The target is a DinB family protein from an Ignavibacteriales bacterium.

Target sequence: MKTRFINAYRGNTFFLMNILKDLKDEDMMLSTGESNTIGWILGHITQSRGSLLKRFNKDVEIKEIEKNFERGAIKNRGLKVNLEETLNDFSSRGEMLAKTFEEFTDEDFNKDLGIPMPGGKSDVATVLAFLTWHETFHIGQIDLIKAACGKGGIK

Starting minibinder sequence: MSERERLRRLYLKLSNAMDDDFESFDPSNAWEDYKRMVRRFLPPEEAEEFLRLIKELFRRNGIDIEPLSEFINLEDLTRLVIFIINR

This is the structural model for those sequences.
């Protein structure tokens, strides 16, 4: 159980860093069609890691700009996002999650996380299965936007 | 429009829809979970189109999703979809 989620968050950090390594701050405004910008999506998945860490009672700094990235927030395609700062937060939060899971027992993964979930289970393992999928899907979204805008992609 | 370009557009539509709503579910088989999420967040006709195109693209690359999904989890399947769509 723990190895799966440790690998998911560390692997996603590695993939995203590789996707973004040749982009600049101005590229955070890139989008295609009706998609959110790369910057917004990066902020959104970074905020999600931060929110999860708060649920595990970890001391993580939540920045004021992150209100713009919460689930249900009004999307702002003009919002400027600092690439290096946000990616550093994403990476450090992934390591905090991985270290948290290294300490977990099987019982810790069965505990109720306390997230209101209509019709769904809210135990740690179930929430992590969704959140790791959600994050991975958004990393793919960033990669597709990057490729569509002529900036290359993972090949 | 090519099938690959249609897949990319549906992928992006799905990604946007997931930001507008939150859903949790019991993990099961990777492909069954993937289908459930797609069907949750795309209109029915587009969900079935996306799933059909994904299976066809995988088969053209020598991969049968259903047997594979017994050996990988949902995030691994999602990474593979990204790789094949963007290849």
């Amino acid at each position: 159980m723990k190895t799966r989620f440790i690998n998911a968050y560390r692997g996603n950090t590695f993939f995203l860093m590789n996707i973004l390594k040749d982009l600049k701050d101005e590229d955070m405004m890139l989008s295609t069609g009706e998609s959110n910008t790369i910057g917004w999506i990066l902020g959104h998945i970074t905020q999600s890691r931060g929110s999860l860490l708060k649920r595990f009672n970890k001391d993580v700094e939540i920045k004021e700009i992150e209100k713009n990235f919460e689930r249900g927030a009004i999307k702002n395609r003009g919002l400027k996002v600092n690439l290096e700062e946000t990616l550093n937060d994403f990476s450090s939060r992934g390591e905090m999650l991985a270290k948290t899971f290294e300490e977990f027992t099987d019982e810790d993964f069965n505990k109720d996380l306390g997230i209101p979930m209509p019709g769904g289970k809210s135990d740690v393992a179930t929430v992590l299965a969704f959140l790791t999928w959600h994050e991975t899907f958004h990393i793919g979204q960033i990669d597709l936007i990057k490729a569509a805008c002529g900036k290359g992609g993972i090949k | 429009m090519s099938e690959r370009e249609r897949l990319r557009r549906l992928y992006l539509k799905l990604s946007n829809a997931m930001d507008d709503d939150f859903e949790s579910f019991d993990p099961s088989n990777a492909w069954e979970d993937y289908k459930r999420m797609v069907r949750r967040f795309l209109p029915p006709e587009e969900a079935e189109e996306f799933l059909r195109l994904i299976k066809e693209l995988f088969r053209r690359n020598g991969i049968d999703i259903e047997p594979l999904s017994e050996f990988i989890n949902l995030e691994d399947l999602t990474r593979l979809v990204i790789f094949i769509i963007n290849r």

All structures and outcomes described here are computed predictions that no experiment has verified.

## Mutant 1: Asp26→Tyr

In the model, Asp26→Tyr renders the binder less sticky toward the target. Asp26, in a binder loop, forms a salt bridge with target Lys121. With tyrosine there, the binder cannot be placed reliably, so contacts cannot show whether added bulk or lost charge is responsible. The starting design stays.

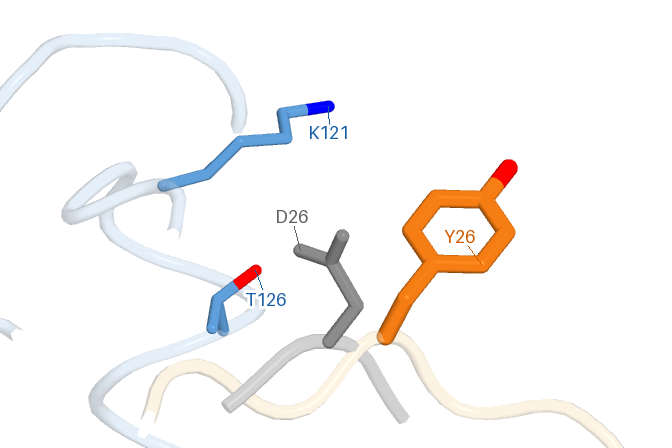
Asp26→Tyr near target Lys121 and Thr126, with the old side chain gray, the new one orange and target residues blue. The close-ups each come from a single predicted structure, whose polar contacts are dashed; the text counts only contacts that most of the models share.

## Mutant 2: Asn86→Phe

The Asn86→Phe mutant is predicted to be a worse binder than the starting design. Asn86, on binder helix 5, hydrogen-bonds to target Asp143 and rests against Leu144. A phenyl ring cannot make that bond and may suit an acidic neighbor poorly, though the mutant's position on the target is uncertain. The edit is dropped.

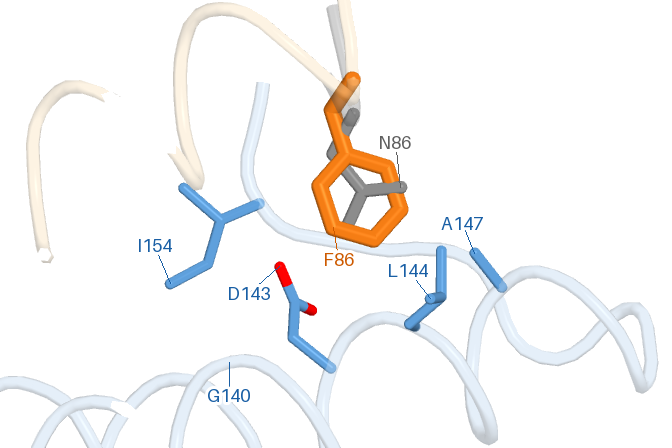
Asn86→Phe with target Gly140, Asp143, Leu144, Ala147 and Ile154.

## Mutant 3: Glu23→Val

What Glu23→Val produces is much tighter predicted binding. The binder's loop glutamate only grazes target Met117, Pro118 and Phe130, whereas valine settles against Phe130. This nonpolar patch probably prefers a compact hydrocarbon to a charge.

Elsewhere, binder Leu14 reaches target Trp133 and binder Asp19 pairs with target Arg71, while binder Ser24 lets go of target Met117 and Lys121. Val23 is carried forward.

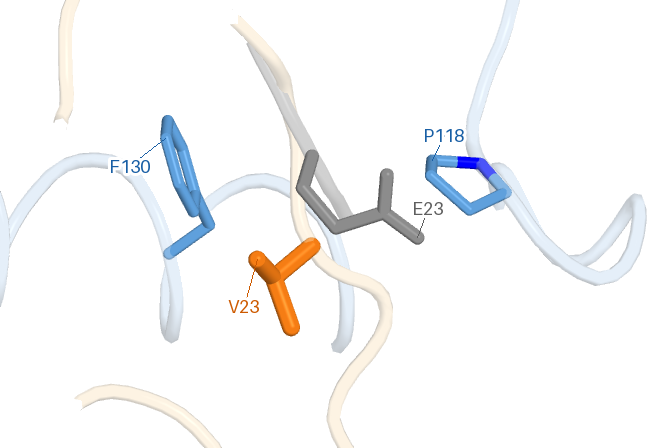
Glu23→Val beside target Pro118 and Phe130.

## Mutant 4: Met37→Leu and Arg40→Gly

Under Met37→Leu and Arg40→Gly, both on binder helix 2, predicted affinity goes up. Leucine keeps methionine's contacts with target Phe130 and Trp133, and glycine removes a charged side chain that merely brushes target Pro118. Binder Asp19 also shifts, gaining target Trp40 and Lys75 while losing His44 and a hydrogen bond to Arg71. Leucine may fit the aromatic surface better, but neither edit can be credited alone. Both are kept.

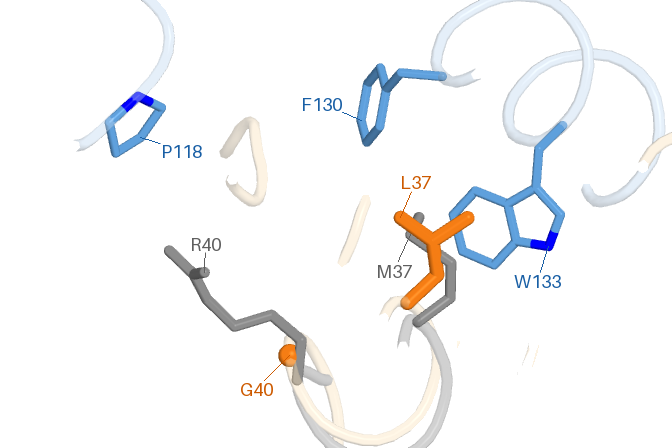
Met37→Leu and Arg40→Gly with target Pro118, Phe130 and Trp133.

## Mutant 5: Ser15→Gly

With Ser15→Gly, modelled binding goes up. Serine, on binder helix 1, lies against target Phe137 and Gln141, which glycine only skims. However, binder Leu12 gains contact with target Gln141, and binder Phe50 with target Phe137. Removing the side chain may let these larger hydrophobic groups seat more closely. Gly15 joins the best design so far.

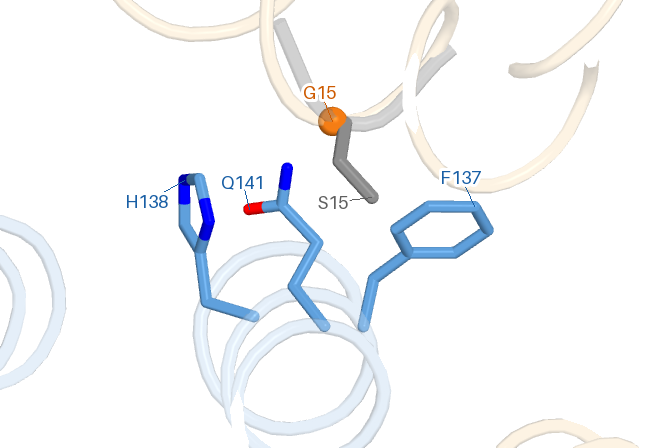
Ser15→Gly facing target Phe137, His138 and Gln141.

## Mutant 6: Phe22→Lys and Phe25→Arg

Together, Phe22→Lys and Phe25→Arg are predicted to render the binder far less sticky. In the binder loop, Phe22 nestles among target Arg71, Ile115, Met117 and Phe130, while the Phe25 ring covers target Thr126, Ala129 and Phe130. The mutant yields no dependable bound arrangement. Two positive charges probably suit this largely nonpolar surface badly, although their separate effects are unknown. Both phenylalanines stay.

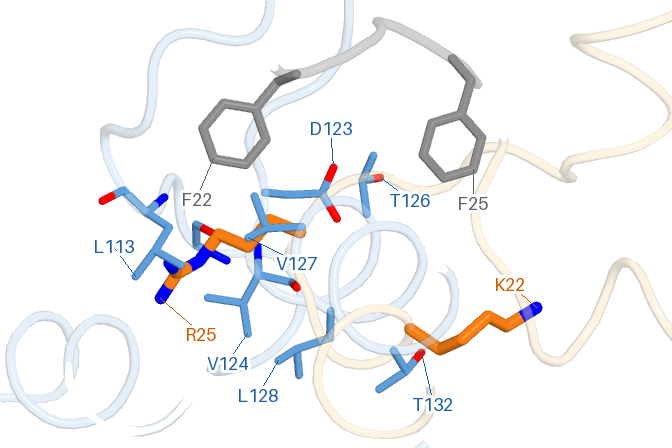
Phe22→Lys and Phe25→Arg laid onto the earlier design's pose, with target residues including Leu113, Thr126 and Val127.

## Mutant 7: Ser24→Glu

In the prediction, the Ser24→Glu mutant looks like neither a better nor a worse binder than the best design so far. The loop serine hydrogen-bonds to the backbone of target Pro118 and touches Gly119. Glutamate touches both without the bond, and binder Phe25 loses target Thr126. Neither loss seems costly, and the edit is not kept.

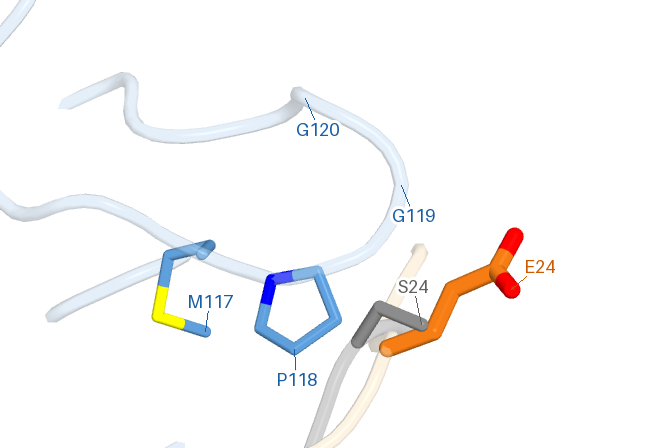
Ser24→Glu along target Met117, Pro118, Gly119 and Gly120.

## Mutant 8: Phe83→Tyr

What Phe83→Tyr produces is essentially unaltered computed binding. Phe83, on binder helix 5, scarcely reaches target Ile154, and tyrosine makes no lasting contact, so its hydroxyl presumably has little to act on. The salt bridge from binder Asp26 to target Lys121 also disappears, suggesting that it is dispensable. Phe83 stays.

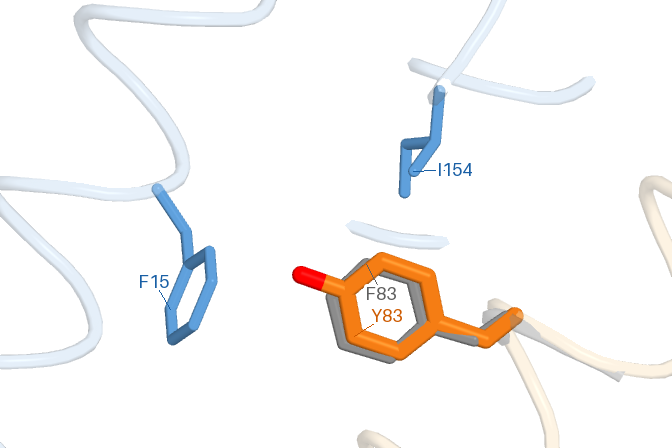
Phe83→Tyr near target Phe15 and Ile154.

## Mutant 9: Ser24→Asp

Under Ser24→Asp, predicted affinity holds steady. Aspartate keeps the contact with target Gly119 and hydrogen-bonds to the target backbone at Gly120 instead of Pro118. Binder Asp26 again loses its salt bridge. Since serine, glutamate and aspartate fare alike, this loop position appears to tolerate varied polar groups. Ser24 is retained.

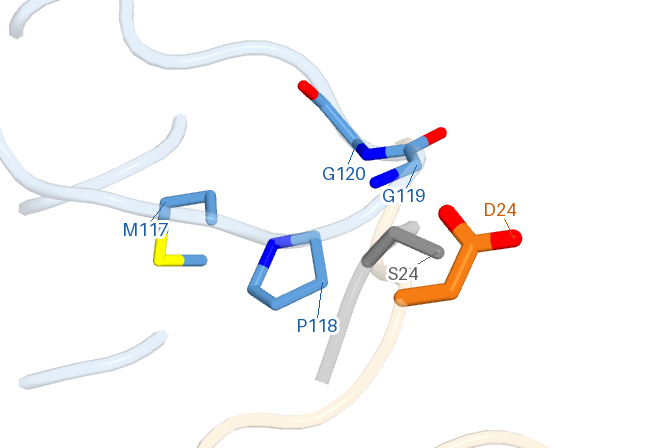
Ser24→Asp along target Met117, Pro118, Gly119 and Gly120.

## Mutant 10: Arg9→His

With Arg9→His, modelled binding stays put. Neither side chain at this helix 1 position consistently reaches the target, which likely explains the result. Binder Leu12 stops leaning on target Gln141, and binder Ser24 loses its bond to target Pro118, without evident cost. The edit is set aside.

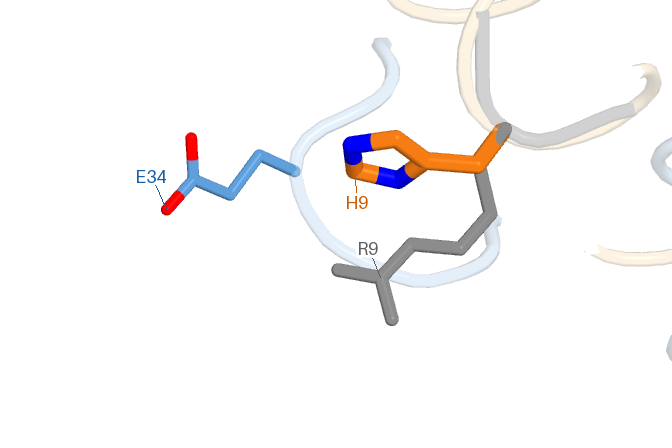
Arg9→His with target Glu34.

## Mutant 11: Asp19→Leu

In the model, Asp19→Leu renders the binder less sticky. In the best design so far, this helix 1 aspartate touches target Trp40, hydrogen-bonds to His44 and His138, and forms a salt bridge with Lys75. Leucine still touches the tryptophan and both histidines but makes none of the polar bonds. The site apparently needs polar partners as well as a shape that fits, and Asp19 stays.

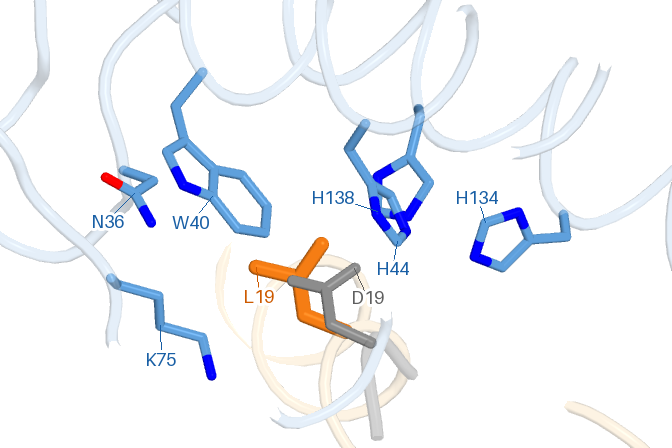
Asp19→Leu among target Trp40, His44, Lys75 and His138.

## Mutant 12: Pro27→Ala

The Pro27→Ala mutant is predicted to be a worse binder than the best design so far. The loop proline sits against target Thr126, a contact alanine does not maintain, and binder Ser24 loses its bond to target Pro118. New contacts from binder Leu14 and Phe22 do not compensate. Proline's rigid ring may also help hold the loop in shape. The edit is dropped.

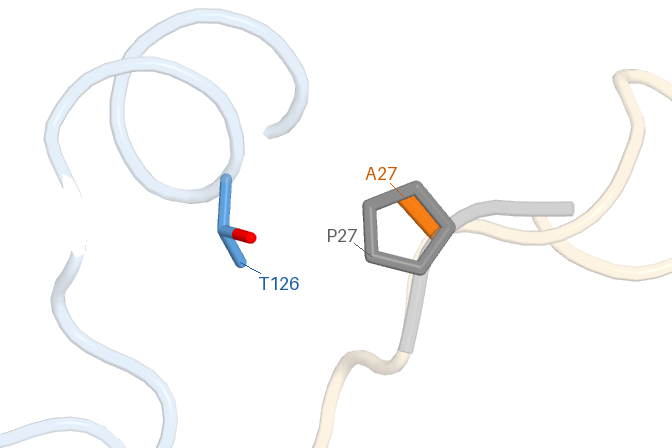
Pro27→Ala beside target Thr126.

## Mutant 13: Asn73→Thr

What Asn73→Thr produces is about the same predicted binding. At this binder loop position, both residues lie against target Arg4, and no other contact changes. Either small polar side chain seems adequate, and Asn73 remains.

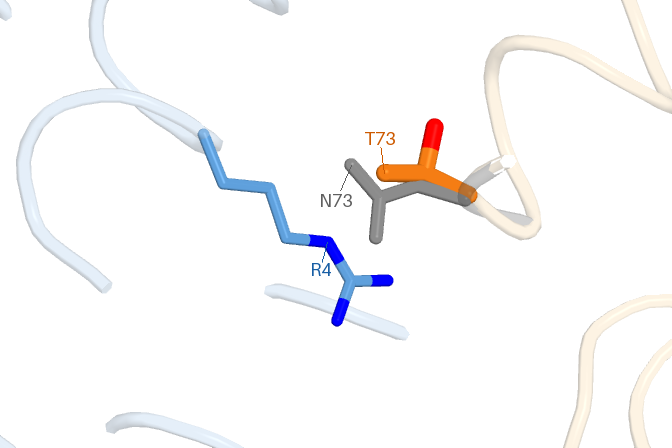
Asn73→Thr beside target Arg4.

## Mutant 14: Leu14→Tyr and Asn16→Leu

Under Leu14→Tyr and Asn16→Leu, both on binder helix 1, predicted affinity goes down sharply. Tyrosine keeps the contact with target Phe137 and adds Trp133, but binder Phe50 loses its hold on target Phe137. Binder Asn16 hydrogen-bonds to target Gln141 and the Glu34 backbone, whereas leucine simply rests on target Glu34 and Ser35. Lost hydrogen bonds, crowding by the larger ring, or both could be responsible. Neither edit is kept.

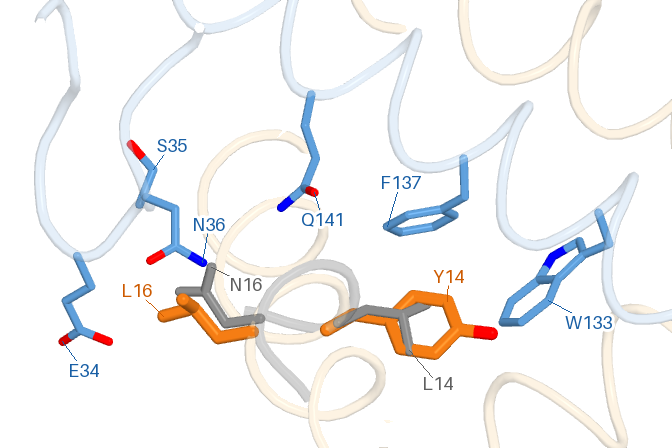
Leu14→Tyr and Asn16→Leu with target Glu34, Ser35, Trp133, Phe137 and Gln141.

## Mutant 15: Arg9→Met

With Arg9→Met, computed binding stays put. Like arginine and histidine, methionine finds no stable target partner from this helix 1 position, so charge here seems to matter little. Arg9 stays.

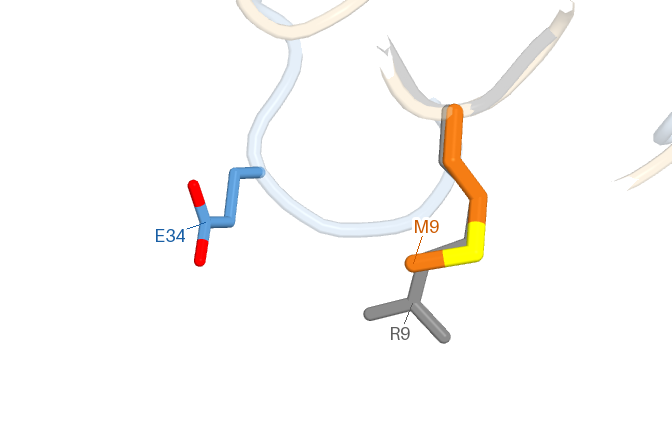
Arg9→Met with target Glu34.

## The final design

The best design overall is mutant 5, which carries Ser15→Gly, Glu23→Val, Met37→Leu and Arg40→Gly. It is predicted to bind far better than the starting design, and its interface is modelled with confidence.

Final sequence: MSERERLRRLYLKLGNAMDDDFVSFDPSNAWEDYKRLVRGFLPPEEAEEFLRLIKELFRRNGIDIEPLSEFINLEDLTRLVIFIINR

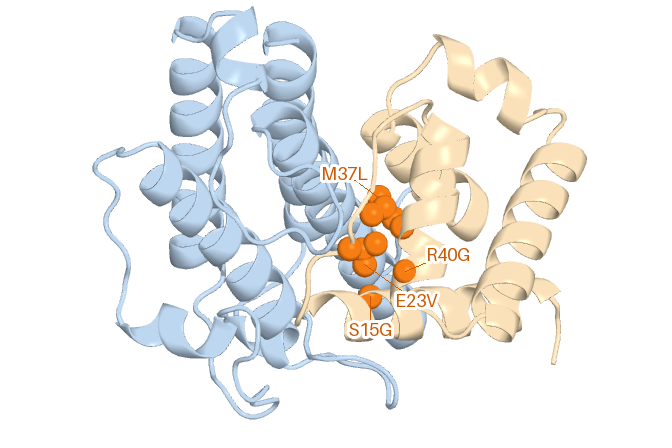
The whole final complex, with the target pale blue, the binder pale orange and side chains that differ from the start as orange spheres.

## What the target wants

The predictions favor hydrophobic cover over target Phe130, Trp133 and Phe137. The binder supplies it through Phe22, Val23 and Phe25 in the loop, Tyr11, Leu14 and Met18 on helix 1, and Leu37, Phe41, Phe50 and Leu74 on later helices. Glycine at binder position 15 and proline at 27 appear to support that fit.

Around this surface, the predictions favor polar partners: binder Asp19 for target His44, His138 and Lys75, binder Asn86 for target Asp143, and probably binder Asn16 for target Gln141. Binder Glu75 and Arg79 also pair with target Arg4 and Asn12 respectively, though no edit tests them. Binder positions 9, 24, 73 and 83 tolerate the substitutions tried without benefit.

On the binder, the predictions disfavor glutamate at 23, leucine at 19, alanine at 27, tyrosine at 26 and phenylalanine at 86. They also weigh heavily against replacing both Phe22 and Phe25 with positive charges, and against combining Tyr14 with Leu16.